Student: The target is ferritin from Desulfuromonadales: MPLVLKSRSDMSREIQRALKKMIQVELDAMHYYRQATRHMKDKGAINHFNQLAQEEQEHAQSFYEIYVGDDLPSFTEMMRTQPEDSPLVQSIDGDLLARLDERQALQLAIRLEQEVEGLLRRLVLSTGDPAVKAVVEKNADSTLNHLQLIQQDYQRLYGDLSG
The starting binder is this nanobody: QVQLVESGGGLVQAGGSLRLSCAASGSLSTILAMGWYRQAPGKQRELVAAIFVFGFTNYADSVKGRFTISRDNAKNTVYLQMNSLKPGDTAVYYCNLHQIDRSGVREYWGQGTQVTVSS

Structure prediction before any mutation:
Amino acid sequence: MPLVLKSRSDMSREIQRALKKMIQVELDAMHYYRQATRHMKDKGAINHFNQLAQEEQEHAQSFYEIYVGDDLPSFTEMMRTQPEDSPLVQSIDGDLLARLDERQALQLAIRLEQEVEGLLRRLVLSTGDPAVKAVVEKNADSTLNHLQLIQQDYQRLYGDLSG
Amino acid sequence: QVQLVESGGGLVQAGGSLRLSCAASGSLSTILAMGWYRQAPGKQRELVAAIFVFGFTNYADSVKGRFTISRDNAKNTVYLQMNSLKPGDTAVYYCNLHQIDRSGVREYWGQGTQVTVSS
Repeated sequence: MPLVLKSRSDMSREIQRALKKMIQVELDAMHYYRQATRHMKDKGAINHFNQLAQEEQEHAQSFYEIYVGDDLPSFTEMMRTQPEDSPLVQSIDGDLLARLDERQALQLAIRLEQEVEGLLRRLVLSTGDPAVKAVVEKNADSTLNHLQLIQQDYQRLYGDLSG
Repeated sequence: QVQLVESGGGLVQAGGSLRLSCAASGSLSTILAMGWYRQAPGKQRELVAAIFVFGFTNYADSVKGRFTISRDNAKNTVYLQMNSLKPGDTAVYYCNLHQIDRSGVREYWGQGTQVTVSS
């Protein structure tokens, strides 16, 4: 038996673990966008953050719908709670959001979208299941659009070199 | 001014383990990422592992499955658990931190800690 090759069931389990992680990542992003607008002033950027919050919920739901395990609560319950061991939950609960101004909120959003896109692009390359690949790739493309939108807001408002 | 203080380096036999720590202090703001780079003699500095503000991690292929990065947000400290060490892991390990302030993203480096893996 080739020790280098993984079975299809092993690959499926790895992909399902990745989908489970991506559900929480997208929900963390949704909560960030909903809460980060508290100190923002620009109406256009606020509207974009609210739009992105809704789209992150849709991303999370799309991953939830293709997840085949039965060890997750309902999607509605997941939307209301973040796992206590999530770094975002530990960071968002007041102190981080109370310190962020508008420029910092946009900079953090840019970094978030860059990292999420990276994760999704790597997952696209590792999955062989066409149905999973299509969902992940659609979400990666949407994440790139999020990044570009927020970068445009940052450039418009602050004119600095941004990542 | 941000200062990064590494600890936990040293000499270890192949197959052994070490745990590196890096504590950040000074004019800290919103930390975007902390991580570890390494540089062996005659080689370019390379990423080993990084952990980002949203908990995402990135590892060099050469260390996946053997090294684990973690962070204690309350202490502004990042850890690198290094297991199954190989002589090829011998290098100076540098802590790295990115943070946001009003002028943009700033990058900081520690002084480095030597890790030597003997056969």
What is the site like?

Tutor: It is mostly helical, mixing hydrophobic target residues such as V25, L88, L96, L108 and L112 with polar ones such as S91, R99, Q107, R111 and E115. The starting nanobody has no reliable pose. Every structure and outcome here is computed, not measured. Numbering runs sequentially along each chain, without an antibody scheme.

Student: In round one, does I100T+G104N enhance binding?

Tutor: No, predicted binding is diminished. Both swaps put polar side chains in the binder's CDR3 loop, but neither version docks convincingly, so no contact explains the decline.

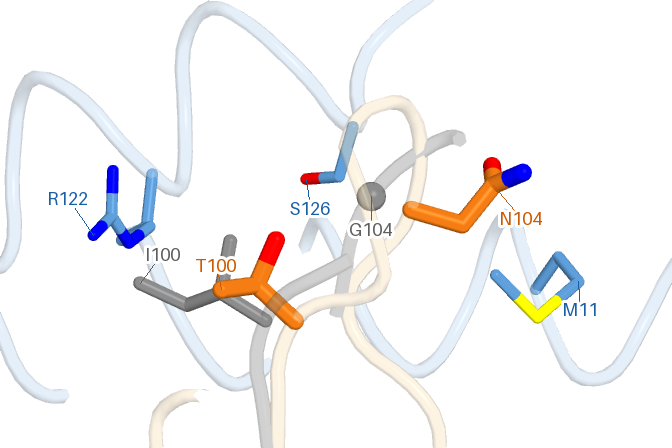
I100T+G104N near target M11, R122 and S126, with the old binder laid onto the new pose, old side chains gray, new ones orange and target residues blue. The close-ups each come from a single predicted structure, whose polar contacts are dashed; the text goes by what most predictions agree on, which may be fewer bonds.

Student: Would you keep F54D+G104L or drop it?

Tutor: Drop it; modelled binding suffers. CDR2 trades an aromatic ring for a negative charge, and CDR3 trades a flexible glycine for leucine. The pose remains uncertain.

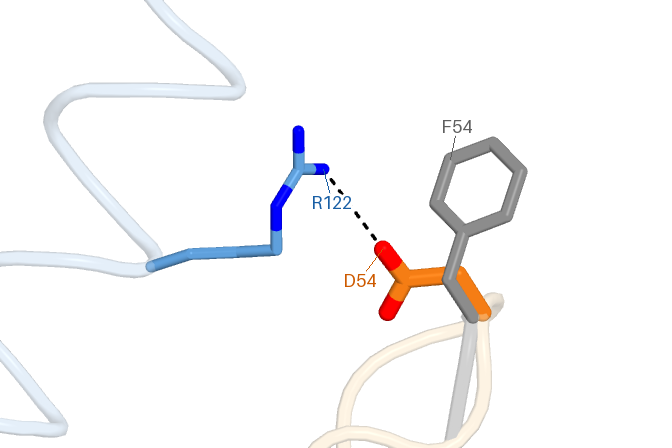
F54D near target R122, with the old binder laid onto the new pose.

Student: Is binding preserved, improved or reduced following F52M+F54V?

Tutor: Reduced, by prediction. Two CDR2 rings give way to nonaromatic hydrophobic side chains, again with no dependable pose to interpret.

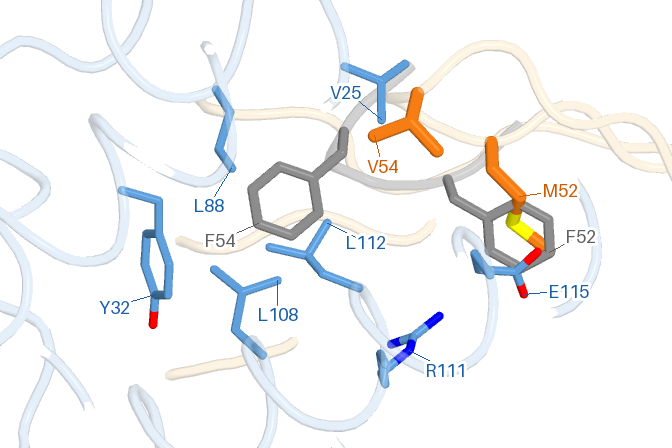
F52M+F54V among target V25, L88, L112 and E115.

Student: Does S29L+F52N+V53I make the binder stickier?

Tutor: No, it is expected to be less sticky. CDR1 gains a leucine, while CDR2 takes an amide and a slightly longer branched side chain. Where they sit on the target is unresolved.

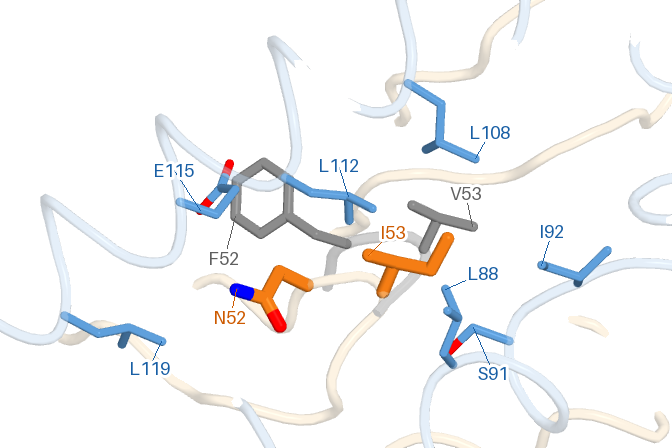
F52N+V53I beside target L88, I92, L112 and E115.

Student: Is F52L+V53I+V105T predicted to bind more strongly?

Tutor: No, it appears comparable. The CDR2 swaps stay hydrophobic, and threonine in CDR3 resembles valine in shape. No clear pose emerges, and the starting sequence remains the working design.

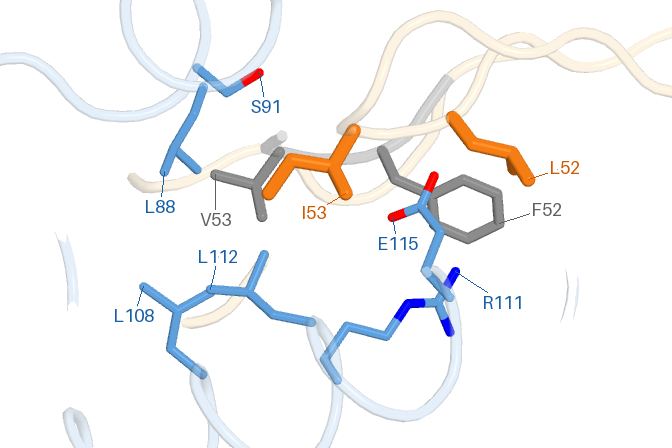
F52L+V53I beside target L88, R111, L112 and E115.

Student: Does S29L+H98E+V105P enhance binding?

Tutor: Yes, predicted binding is enhanced, and this becomes the working design. There is now a credible pose, in which E98 of CDR3 forms a salt bridge with target R111. Binder P105 grazes target Q107, while L29 in CDR1 has no consistent partner. Pairing opposite charges is a plausible cause, and proline may stiffen the loop, but no swap is tested alone.

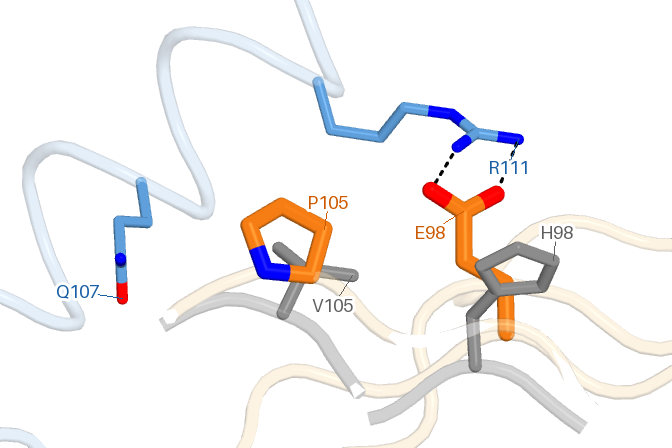
H98E+V105P with target Q107 and R111.

Student: Would you keep T30N+F54L+N58L?

Tutor: Drop it; computed binding suffers badly. Beforehand, T30 in CDR1 rests against target L96. In CDR2, F54 nestles among target Y32, L88, L108 and L112, and binder N58 hydrogen-bonds to target R122. Afterward, no reliable pose remains. Leucine may fill that patch less well than a broad ring, though it also cannot reproduce N58's side-chain hydrogen bond.

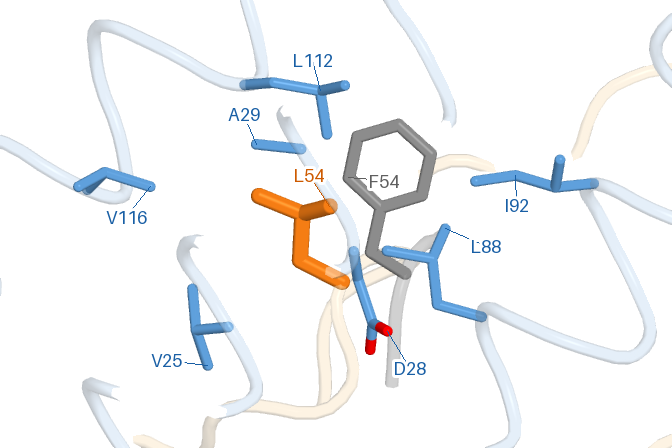
F54L among target V25, L88, L112 and V116.

Student: Is binding preserved, improved or reduced after F54G+I100Q?

Tutor: Greatly reduced, the predictions say. The binder loses F54's ring from that same patch, along with the isoleucine lying against target Q107, and the pose becomes uncertain. Lost hydrophobic packing is a reasonable inference, but either swap could be responsible.

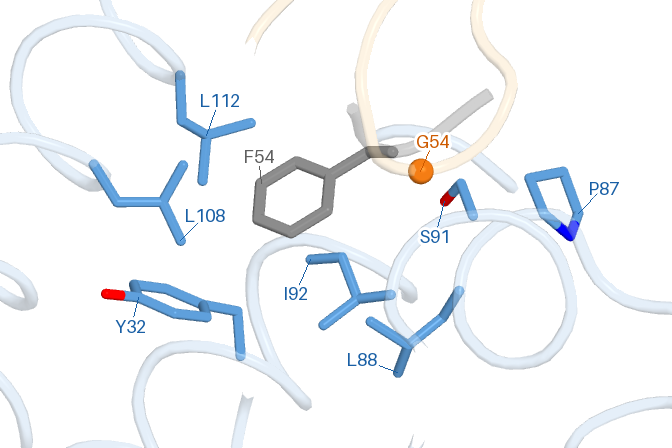
F54G near target Y32, L88, L108 and L112, with the variant laid onto the earlier design's pose.

Student: Does G55Y+N58D make it stickier?

Tutor: No, less sticky as modelled. In CDR2, G55 only brushes target P87, whereas tyrosine leans on target S91. However, D58 does not retain the hydrogen bond to target R122, despite its complementary charge, and binder F56 loses its packing against target L112. Those losses may outweigh the new contact.

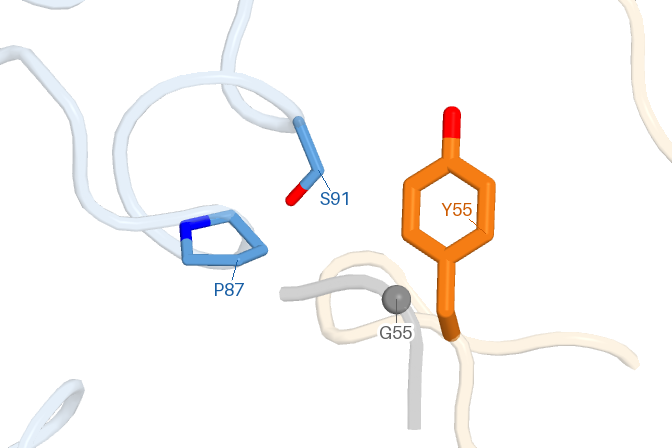
G55Y beside target P87 and S91.

Student: Is F52N+V53I predicted to bind more strongly?

Tutor: Yes, it appears to, and it becomes the working design. Binder F52 lies against target R111, L112 and E115; asparagine concentrates on E115, adding a hydrogen bond that phenylalanine's ring cannot offer. Binder V53 skims target L96 and L108, whereas isoleucine packs against L88, I92 and L112 and makes a backbone hydrogen bond to S91.

The pose shifts too: binder T30 reaches target I92, binder F54 reaches target V25 and E115, and binder F56 leaves target L112 and V116. These swaps fare poorly alongside S29L in round four, so their benefit seems to depend on having E98, P105 or both.

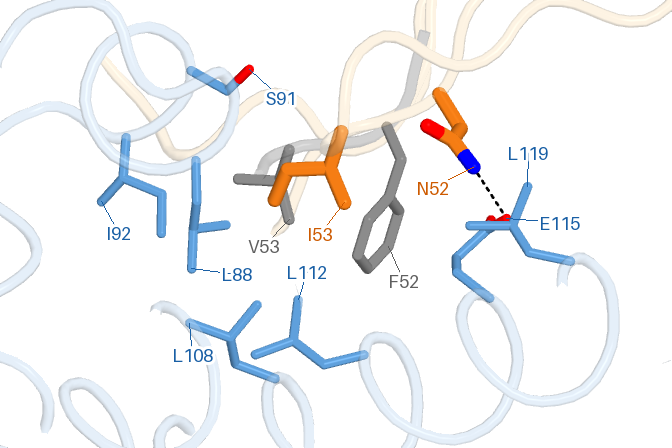
F52N+V53I with target L88, S91, I92, L112 and E115.

Student: Is binding enhanced by A33Y+G55A+G104I?

Tutor: No, it is predicted to diminish. In CDR1, tyrosine loses A33's faint contact with target R111. Binder position 55 now brushes target L96 instead of P87, and position 104 goes from grazing target Q107 to packing against E14. The pose is different, perhaps because the earlier one cannot accommodate the added bulk.

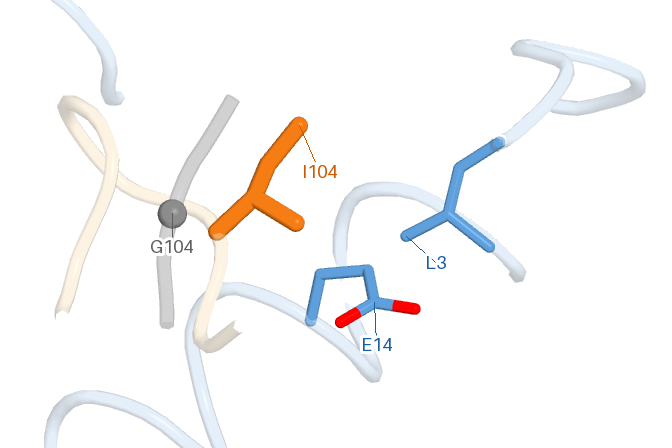
G104I near target L3 and E14, with the old binder laid onto the new pose.

Student: Would you keep or drop T30V+A33S?

Tutor: Keep it as the working design; modelled binding improves. Binder T30 already meets target I92 and L108, and valine adds L96. Replacing a hydroxyl with a methyl probably suits these greasy neighbours. Binder S33, like alanine before it, hardly reaches target R111, though its contribution cannot be separated.

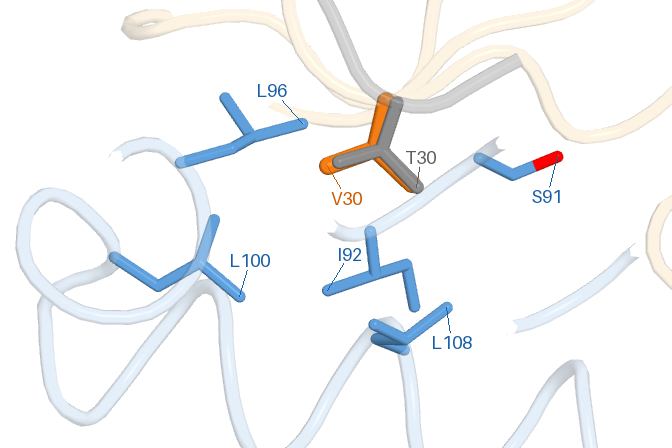
T30V among target I92, L96 and L108.

Student: Does L29Y+E98D+I100Y preserve, improve or reduce binding?

Tutor: It sharply reduces predicted binding. Binder L29 sits against target L96 and L100, while tyrosine merely skims L96, R99 and Q104. Binder I100 packs against target Q104, Q107 and L108, while tyrosine retains only Q107. The shorter D98 still forms the salt bridge to target R111, so poorly fitting rings seem the likelier problem.

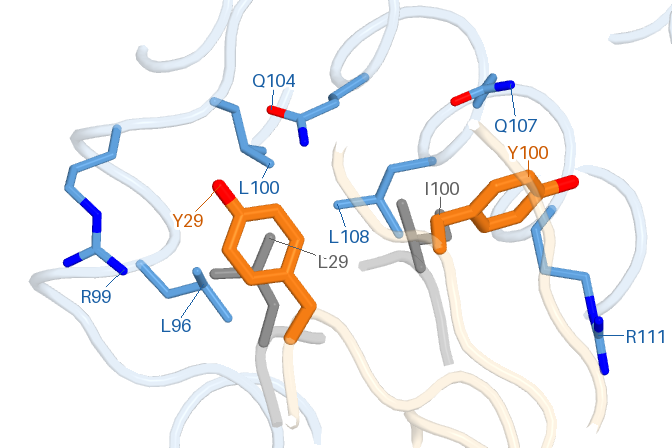
L29Y+I100Y near target L96, L100, Q104, Q107 and L108.

Student: Does L28I+Q99A make the binder stickier?

Tutor: Yes, it is computed to be stickier and becomes the working design. Neither original residue holds a steady target contact. Afterward, I28 in CDR1 just grazes target R99, and A99 in CDR3 still has no partner, so the effect may be indirect.

Binder L29 gains a backbone hydrogen bond to target R99 and packs against Q104 instead of L96, while the backbones of binder I53 and target L88 become hydrogen-bonded. Against that, binder I100 and D101 lose their contacts with target Q104.

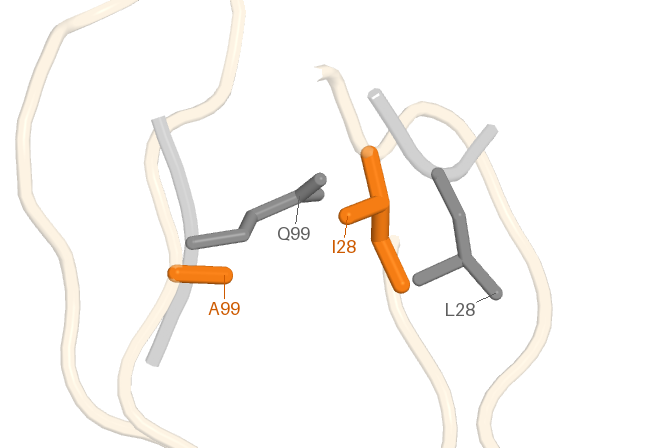
L28I+Q99A, with no target residue close enough to be drawn.

Student: Is I53L+G104L predicted to bind more strongly?

Tutor: No, it appears to bind far more weakly. Binder L53 still packs against target L88 but loses the backbone hydrogen bond there and the contact with L112. Where binder G104 brushes target Q107, leucine adds only glancing contacts with R103 and Y154. Binder L29 regains target L96 but loses its bond to R99. Isoleucine's branching may matter at position 53, although G104L could share the blame.

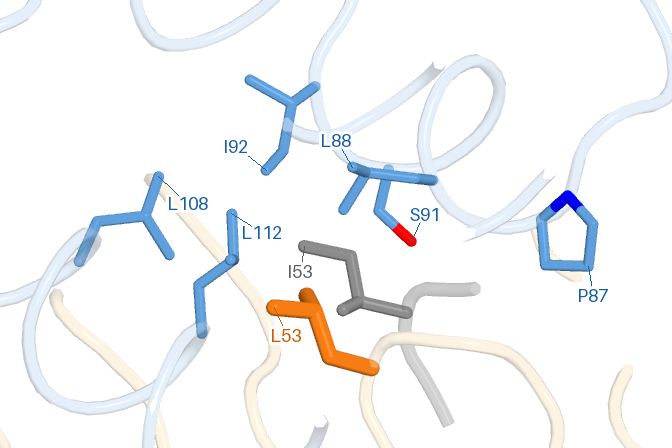
I53L among target L88, S91, I92 and L112.

Student: Which design comes out best overall?

Tutor: The one from round fourteen, carrying L28I+S29L+T30V+A33S+F52N+V53I+H98E+Q99A+V105P. It has a confidently modelled interface and is predicted to bind far better than the start.
Its sequence is: QVQLVESGGGLVQAGGSLRLSCAASGSILVILSMGWYRQAPGKQRELVAAINIFGFTNYADSVKGRFTISRDNAKNTVYLQMNSLKPGDTAVYYCNLEAIDRSGPREYWGQGTQVTVSS

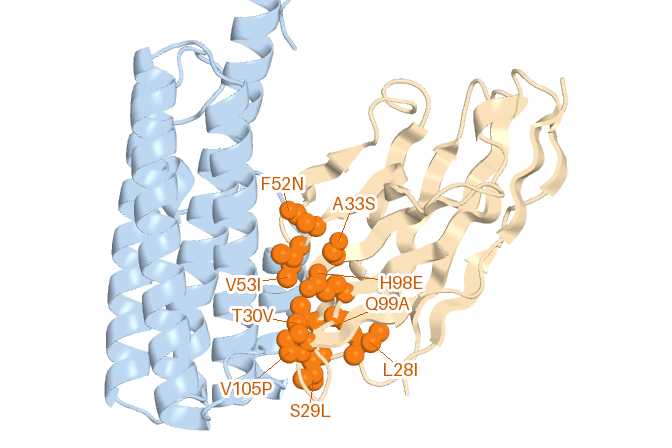
The whole final complex, with the target pale blue, the binder pale orange and side chains that differ from the start as orange spheres.

Student: So what does this target want from a binder?

Tutor: The predictions favor hydrophobic side chains fitted closely to its helices. That means branched ones at binder V30, against target L96 and L108; at I53, against target L88 and L112; and at I100, against target Q107 and L108. It also means rings at binder F54, across target V25, L88, L112 and V116, and at F56, against target K21, M22, V25 and L119.

Around that packing, they favor polar partners: an acid at binder 98 for target R111, an amide at binder 52 for target E115, and backbone hydrogen bonds from binder L29 and I53. The framework's N73 also hydrogen-bonds to target P87, Q90 and S91.

They disfavor replacing binder F54, enlarging G55 or G104, using leucine at 53, or putting tyrosine at 29 and 100. Each warning comes from combined swaps, so treat it as a lead about that position rather than proof.